The target is a DUF3221 domain-containing protein from Eubacteriales.

Target sequence: MKRWLSILAVFGCIVALSGCKNENEKRQAYFNAKVLEINKEYVDVRCIEAFNSGISVDEEFSVTKDVVSAEGVPELNVDDNIRVVFNGDVMESDPLQIGTVYAIYLLDENGEVIPNN

Starting binder sequence: SPEAEKLEEKAEFEFFARMFKEGLDRILYYIENGVKSAEKAQQIFDTIAAFIDFALKQAQTEDELKRILYLRNEFYSRFAIIDAKKRNQ

The predicted pose of the binder on its target:
């Protein structure tokens, strides 16, 4: 029996159970959030579903309305559920900051994306 | 032969040590970038520290012991920096 290989296998299981992922392949991510407050250049949101974005559920932070999509940002109201699509960069400052935002979508009652056109 | 078995076990440990280092580096990256809660980060650290202690008890040569201790010291040092950042942010 290969002793050190068996020990390595145990380590591999521990790492897998910890939820560790290959962060180098994360180039586009998204999460769902609830709009808490709407400002001129940004919206304050609370994450409701993380989708492996690196953001924790219930995290509250600001999301820019200056998005890459030529269609812009839909009309937002407090308590709207939205999906934010971004470059996957998460900076764990307080409050949390995210990288480039590609698009923001409204979600319907079933949590499905409502196209912006 | 006894000599062949000794060489094979040394090679096996070298592979373990390399993979173990890479795994520890990935865990630290995950803790730093994917774990917001300092409490959750500490829980992951404690689990890995317990595994390192287990691995230390499996060492049969001075080289194996020194190699695992070196990795432990690096892991502890890097975690301490990450932990300080999370608790001071």
């Amino acid at each position: 029996m290969k002793r050190w290989l068996s020990i390595l296998a145990v380590f591999g299981c521990i790492v897998a159970l910890s939820g560790c992922k290959n962060e180098n392949e994360k180039r586009q991510a998204y999460f769902n959030a609830k709009v808490l407050e709407i400002n001129k250049e940004y919206v304050d949101v609370r994450c409701i579903e993380a989708f492996n974005s690196g953001i924790s559920v219930d995290e509250e932070f600001s999301v820019t309305k200056d998005v890459v999509s030529a269609e812009g940002v839909p009309e937002l109201n407090v308590d709207d559920n939205i999906r934010v699509v971004f470059n996957g960069d998460v900076m764990e400052s307080d409050p949390l900051q995210i990288g480039t935002v590609y698009a923001i979508y409204l979600l319907d009652e079933n949590g499905e994306v409502i196209p912006n056109n | 032969s006894p000599e062949a078995e000794k060489l094979e076990e040394k090679a096996e440990f070298e592979f373990f040590a390399r993979m173990f280092k890479e795994g520890l580096d990935r865990i630290l990256y995950y803790i730093e970038n994917g774990v917001k809660s300092a409490e959750k980060a500490q829980q992951i650290f404690d689990t890995i520290a317990a595994f390192i202690d287990f691995a230390l008890k499996q060492a049969q040569t001075e080289d194996e012991l020194k190699r695992i201790l070196y990795l432990r010291n690096e892991f502890y040092s890097r975690f301490a920096i990450i932990d300080a950042k999370k608790r001071n942010q």

Each effect reported here rests on a model of the interface, so structures and outcomes alike are computed rather than measured.

The first round makes the mutation R18K in the binder's first helix, where the arginine has no stable contact with the target. The variant is predicted to be a comparable hit to the starting design, which remains the incumbent. The binder settles somewhat differently, but the lysine finds no partner either, so this pose probably asks little of the position.

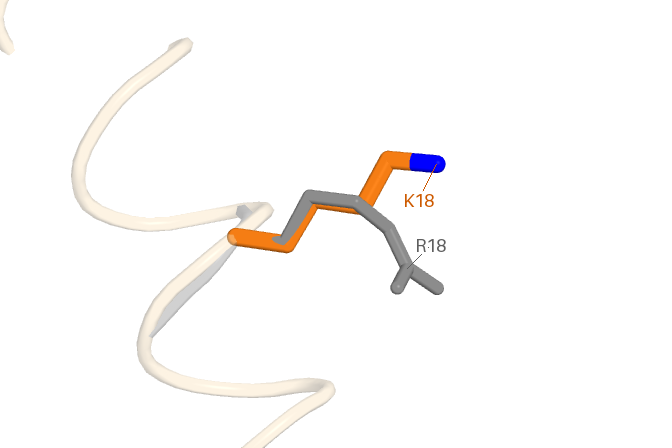
R18K is shown with the old side chain in gray and the new in orange, while target residues, blue in the close-ups, lie too far away to be drawn. Dashes in these pictures mark polar contacts in a single prediction; the text goes by what most predictions agree on, which may be fewer bonds.

Round two tries E12G/G34W. Binder E12 lies against target K2, W4 and L5 and hydrogen-bonds to the backbone of R3, while binder G34 only grazes target E92. The pair has no real effect on predicted binding and is not kept. In an altered pose, G12 just brushes target W4 and W34 makes no lasting contact. The contacts do not explain why losing the glutamate costs so little.

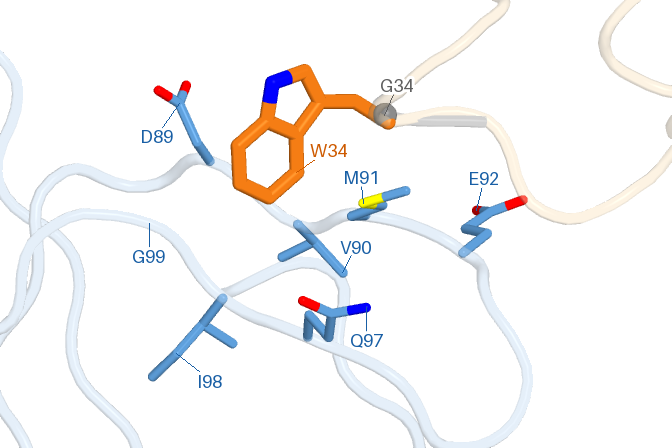
G34W is shown near target D89 to E92 and Q97 to G99.

Round three introduces F20S/E64P. Binder F20 rests on target F11, and E64, in the third helix, pairs with target R3 and hydrogen-bonds to W4. For this variant, we would expect weaker binding than the incumbent's. No reliable complex emerges. Serine gives up a hydrophobic surface and proline tends to disrupt a helix, so either could be responsible.

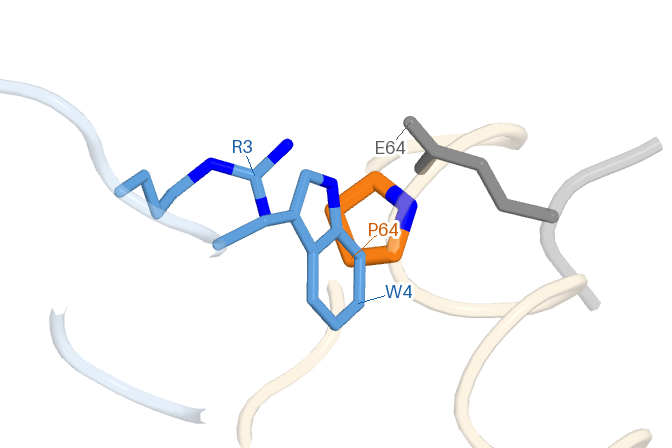
E64P is shown beside target R3 and W4.

Round four makes E32L, at a first-helix position with no stable target contact. The predicted outcome is a large gain in binding, and the variant becomes the incumbent. The leucine lies against target M91 and E92, plausibly because it offers the methionine a nonpolar partner and removes a negative charge near the glutamate. The binder also repositions, so some benefit may be indirect. Its R18 reaches target V68 and its D25 hydrogen-bonds to target T100, while its E12 trades contacts with target R3 and L5 for a salt bridge to K2.

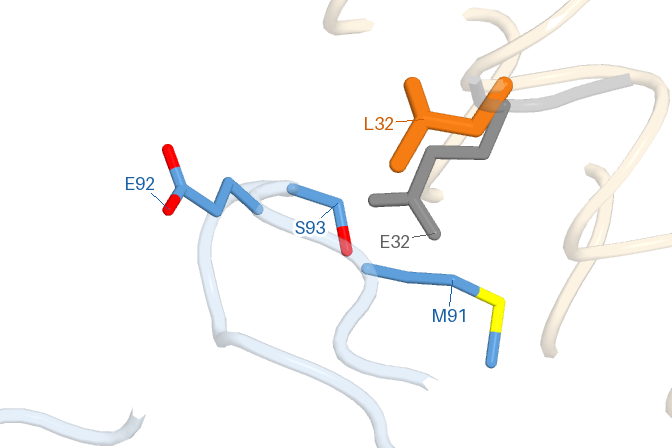
E32L is shown beside target M91, E92 and S93.

Round five tests L32V, replacing the leucine that contacts target M91 and E92. In the model, this variant's affinity is lower than the incumbent's. Valine still meets target M91 but not E92, and the salt bridges from binder E8 and E12 to target K2 disappear. The position seems to need reach as well as hydrophobicity, and leucine stays.

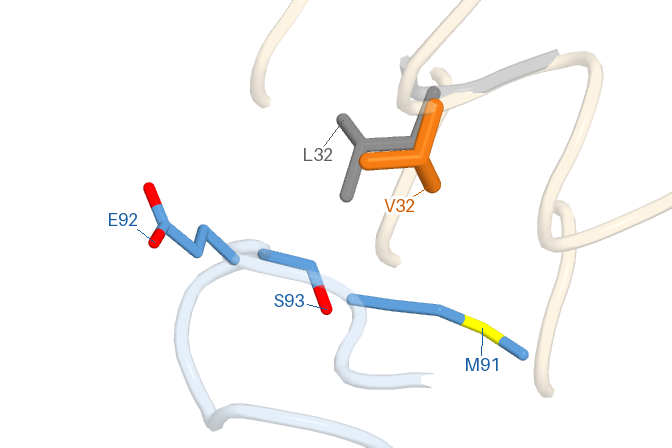
L32V is shown beside target M91, E92 and S93.

Round six makes I81T in the third helix, where the isoleucine sits against target P95. This binder is predicted to be a much weaker hit than the incumbent. Threonine only skims target S93, D94 and Q97, and binder K85 loses target S93. A proline ring presents a nonpolar face, which the smaller, polar side chain probably covers poorly.

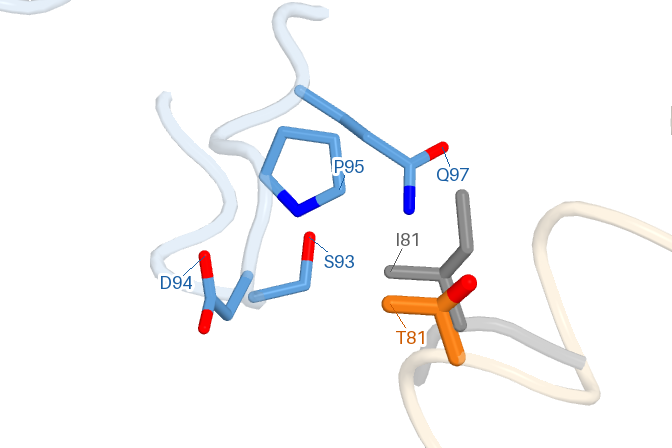
I81T is shown with target S93, D94, P95 and Q97.

Round seven combines D25H/Q60E. Binder D25 hydrogen-bonds to target T100, and Q60, in a loop, touches and hydrogen-bonds to target R3. The pair is computed to be favorable, and both mutations enter the incumbent. H25 keeps the hydrogen bond and also lies against target G99 and T100, while E60 forms a salt bridge with target R3. Binder E12 regains target R3 and L5, although the salt bridges to target K2 and the bond from binder R78 to target Q97 go. Broader coverage and charge pairing could both help, but their shares cannot be separated.

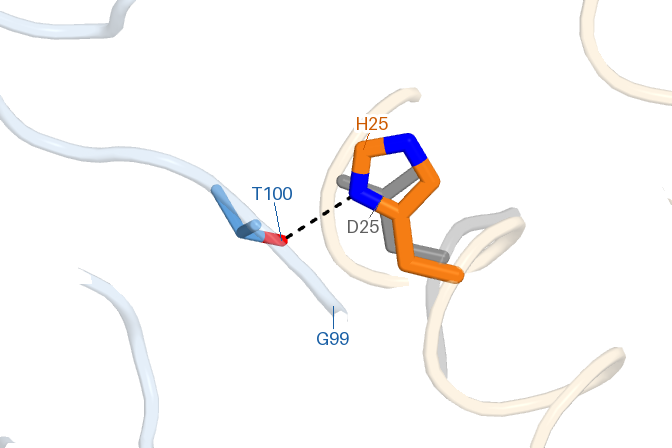
D25H is shown beside target G99 and T100.

Round eight tries Y30N/E74D. Binder Y30 covers target G19 and C20, whereas E74 only brushes target T64. We would expect this variant to bind far more weakly than the incumbent. N30 retains only target C20, and D74 has no stable partner. Nearby, binder H25 loses target T100 and binder R26 loses its close fit with target D89. Removing the aromatic ring is the likelier cause, though it is not tested alone.

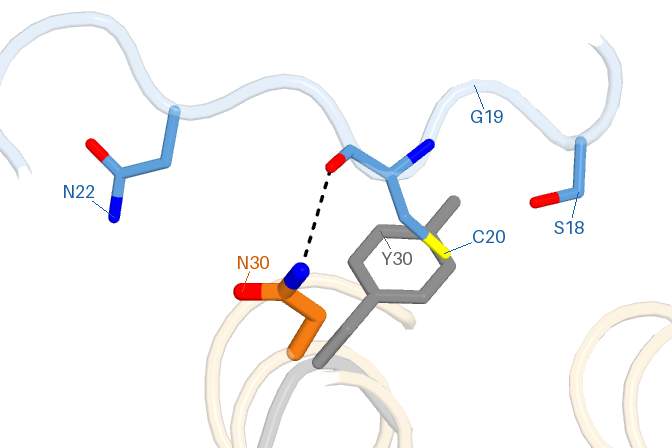
Y30N is shown with target S18, G19, C20 and N22.

Round nine makes L24K, where the binder's leucine rests against target F11. The predicted outcome is a large loss of binding. The model cannot place the variant with confidence, probably because a charged amine is costly to bury against a hydrophobic stretch of target helix.

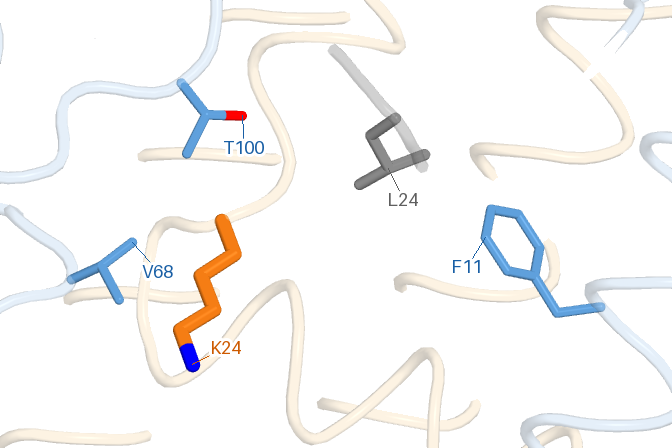
L24K is shown with target F11, V68 and T100.

Round ten tests K21Y. Binder K21 forms a salt bridge with target D66 and hydrogen-bonds to its backbone. The variant's modelled affinity is far lower than the incumbent's. The binder moves, leaving the tyrosine in glancing contact with target Y105, and binder R18, E22 and H25 lose contacts with target V68, T100 and G99, respectively. The charge pair apparently helps hold this part of the helix in place.

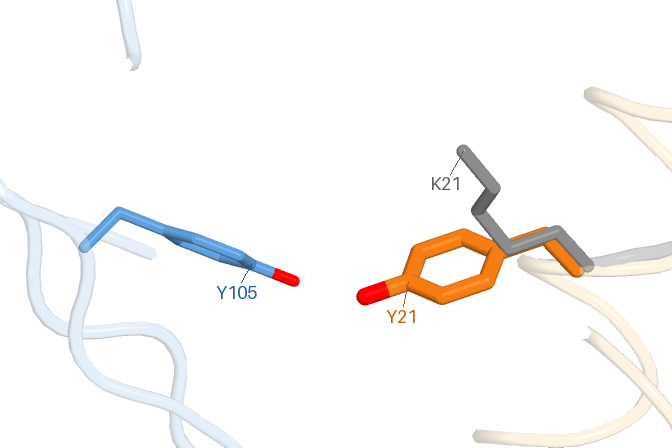
K21Y is shown near target Y105.

Round eleven introduces F16Y/M19I. Binder F16 nestles among target W4, I7 and L8, and M19 also meets target L8. This binder is predicted to be a far weaker hit than the incumbent. No dependable binding arrangement is found. A hydroxyl in a nonpolar patch or a branched replacement for flexible methionine could each spoil a close fit.

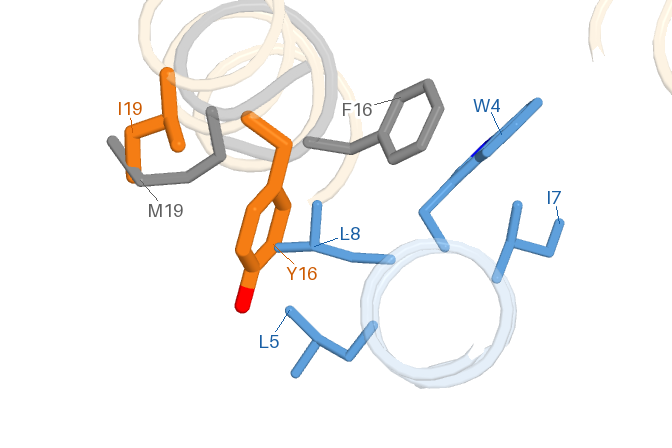
F16Y/M19I is shown with target W4, L5, I7 and L8.

Round twelve makes R26T. Binder R26 forms a salt bridge with target D89 while lying against the like-charged target K26. The mutation is computed to be strongly unfavorable. Threonine hydrogen-bonds to target K26 but loses D89, suggesting that the salt bridge is worth more than relief from the neighboring positive charge.

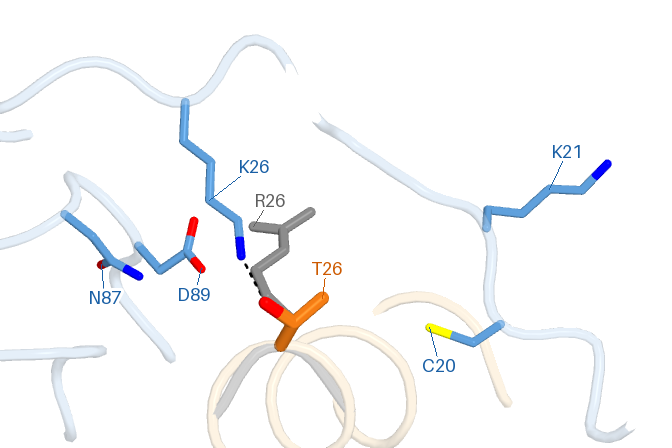
R26T is shown with target C20, K21, K26, N87 and D89.

Round thirteen pairs F20Y/Y29F. Binder F20 contacts target F11, and Y29 lies against target D89 and M91. For this variant, we would expect much weaker binding than the incumbent's. Y20 still meets target F11, but F29 has no stable contact, and binder H25 and R26 loosen from target T100 and D89. Position 29 shows the clearer disruption, although either the added or the removed hydroxyl may be the cause.

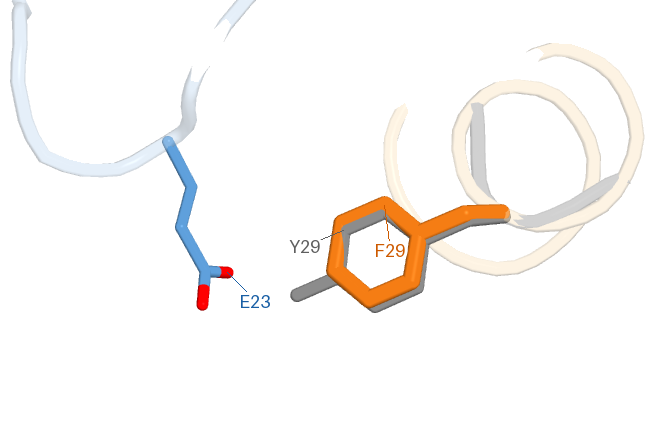
Y29F is shown near target E23.

Round fourteen tries K21R/R26N, changing the binder residues that pair with target D66 and D89, respectively. The predicted outcome is a large loss of binding. R21 preserves the salt bridge and backbone bond to target D66, whereas N26 only grazes target C20 and D89. Binder R18 and H25 also lose target V68 and G99. The result echoes R26T and points to the missing salt bridge, though a cost from K21R cannot be excluded.

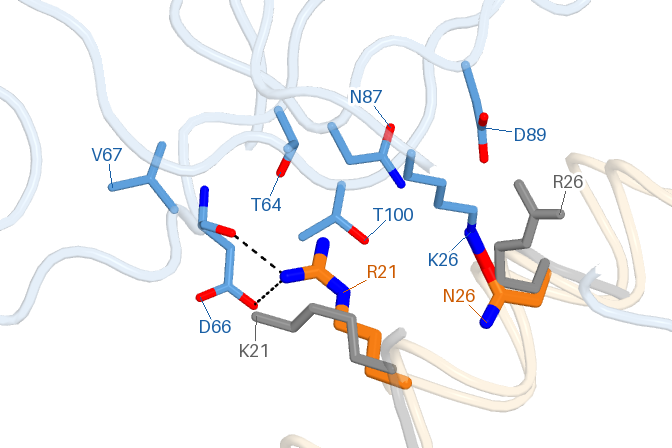
K21R/R26N is shown with target residues including K26, D66 and D89.

Round fifteen makes F16M/Y30Q. Binder F16 contacts target W4, I7 and L8, and Y30 covers target G19 and C20. The variant's computed affinity is far lower than the incumbent's. Its placement on the target is uncertain. Flexible chains may be poor substitutes for these broad rings, but neither mutation can be singled out.

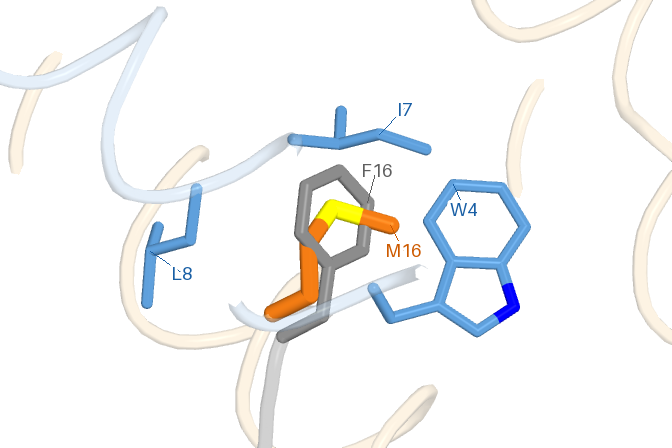
F16M is shown with target W4, I7 and L8.

Round sixteen tests F16M/F20I, replacing the binder rings that face target W4, I7, L8 and F11. This binder is predicted to be a much weaker hit than the incumbent. Again no credible complex forms. Both replacements are nonpolar, which suggests that size or aromatic shape matters at one or both positions.

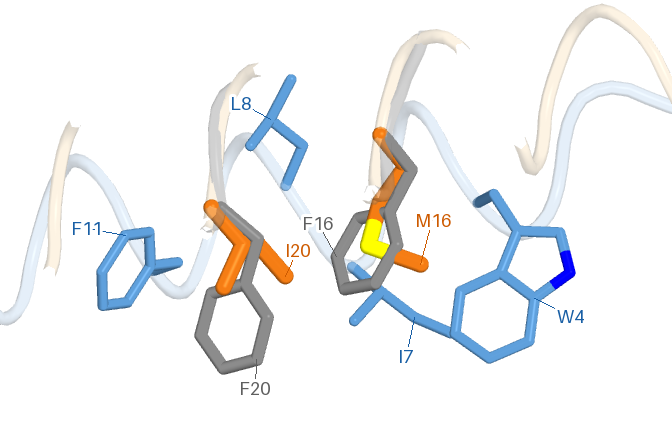
F16M/F20I is shown with target W4, I7, L8 and F11.

Round seventeen makes E12S. Binder E12 hydrogen-bonds to the backbone of target K2 and R3 and lies along K2, W4 and L5. The mutation is unfavorable for predicted binding and is not kept. Serine only brushes target M1, W4 and L5, and new hydrogen bonds from binder E22 to target N87 and T100 do not compensate. Lost reach is a plausible reason, but glycine was tolerated alongside G34W in the starting design, so the glutamate's value probably depends on context.

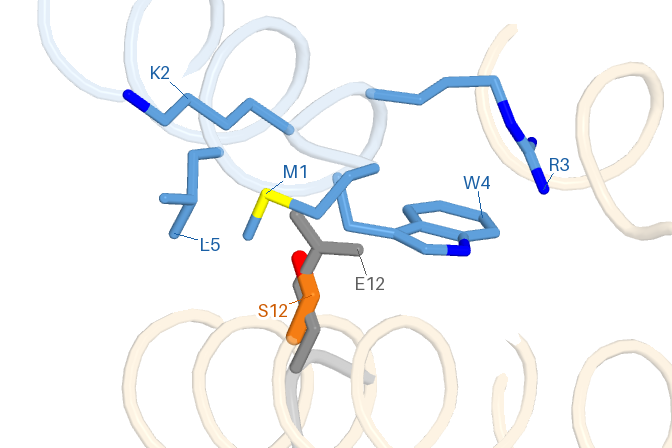
E12S is shown beside target M1 to L5.

The best design overall is the incumbent from round seven, which carries D25H/E32L/Q60E and is predicted to bind far better than the starting design, with a confidently modelled interface.

Final binder sequence: SPEAEKLEEKAEFEFFARMFKEGLHRILYYILNGVKSAEKAQQIFDTIAAFIDFALKQAETEDELKRILYLRNEFYSRFAIIDAKKRNQ

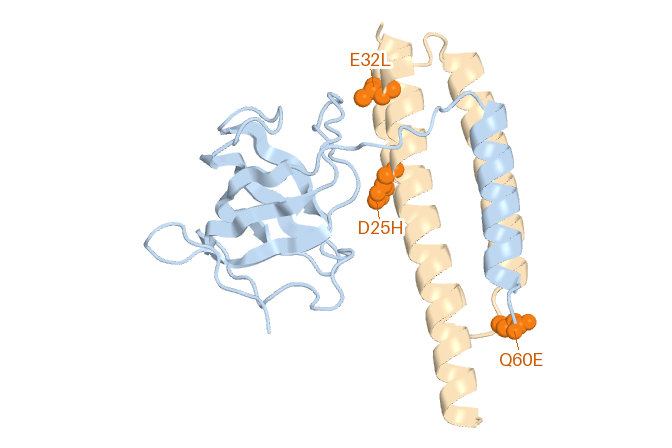
The final complex is shown with the target in pale blue, the binder in pale orange and the side chains that differ from the start as orange spheres.

The predictions favor a binder that covers the target's helical W4, I7, L8 and F11 with large nonpolar side chains. Binder F16, M19, F20 and L24 do this, along with the untested I27, F51 and F54. Only L24 was changed alone, but every variant altering F16 or F20 also fared worse. On the target's loops, the models favor leucine at binder position 32 against M91 and E92, isoleucine at 81 against P95, and, less certainly, tyrosines at 29 against D89 and M91 and at 30 against G19 and C20.

The favored polar contacts use long, charged side chains: binder K21 for target D66, binder R26 for target D89 and, in the final pose, binder E12 for the backbone of target K2 and R3. Binder H25 at target G99 and T100 and binder E60 at target R3 are supported as a pair. The predictions argue against placing charge beside target F11, giving up the salt bridges to target D66 and D89, or shortening the side chains that reach the loops, and they caution that even a single hydroxyl added to or removed from an interface ring may be costly.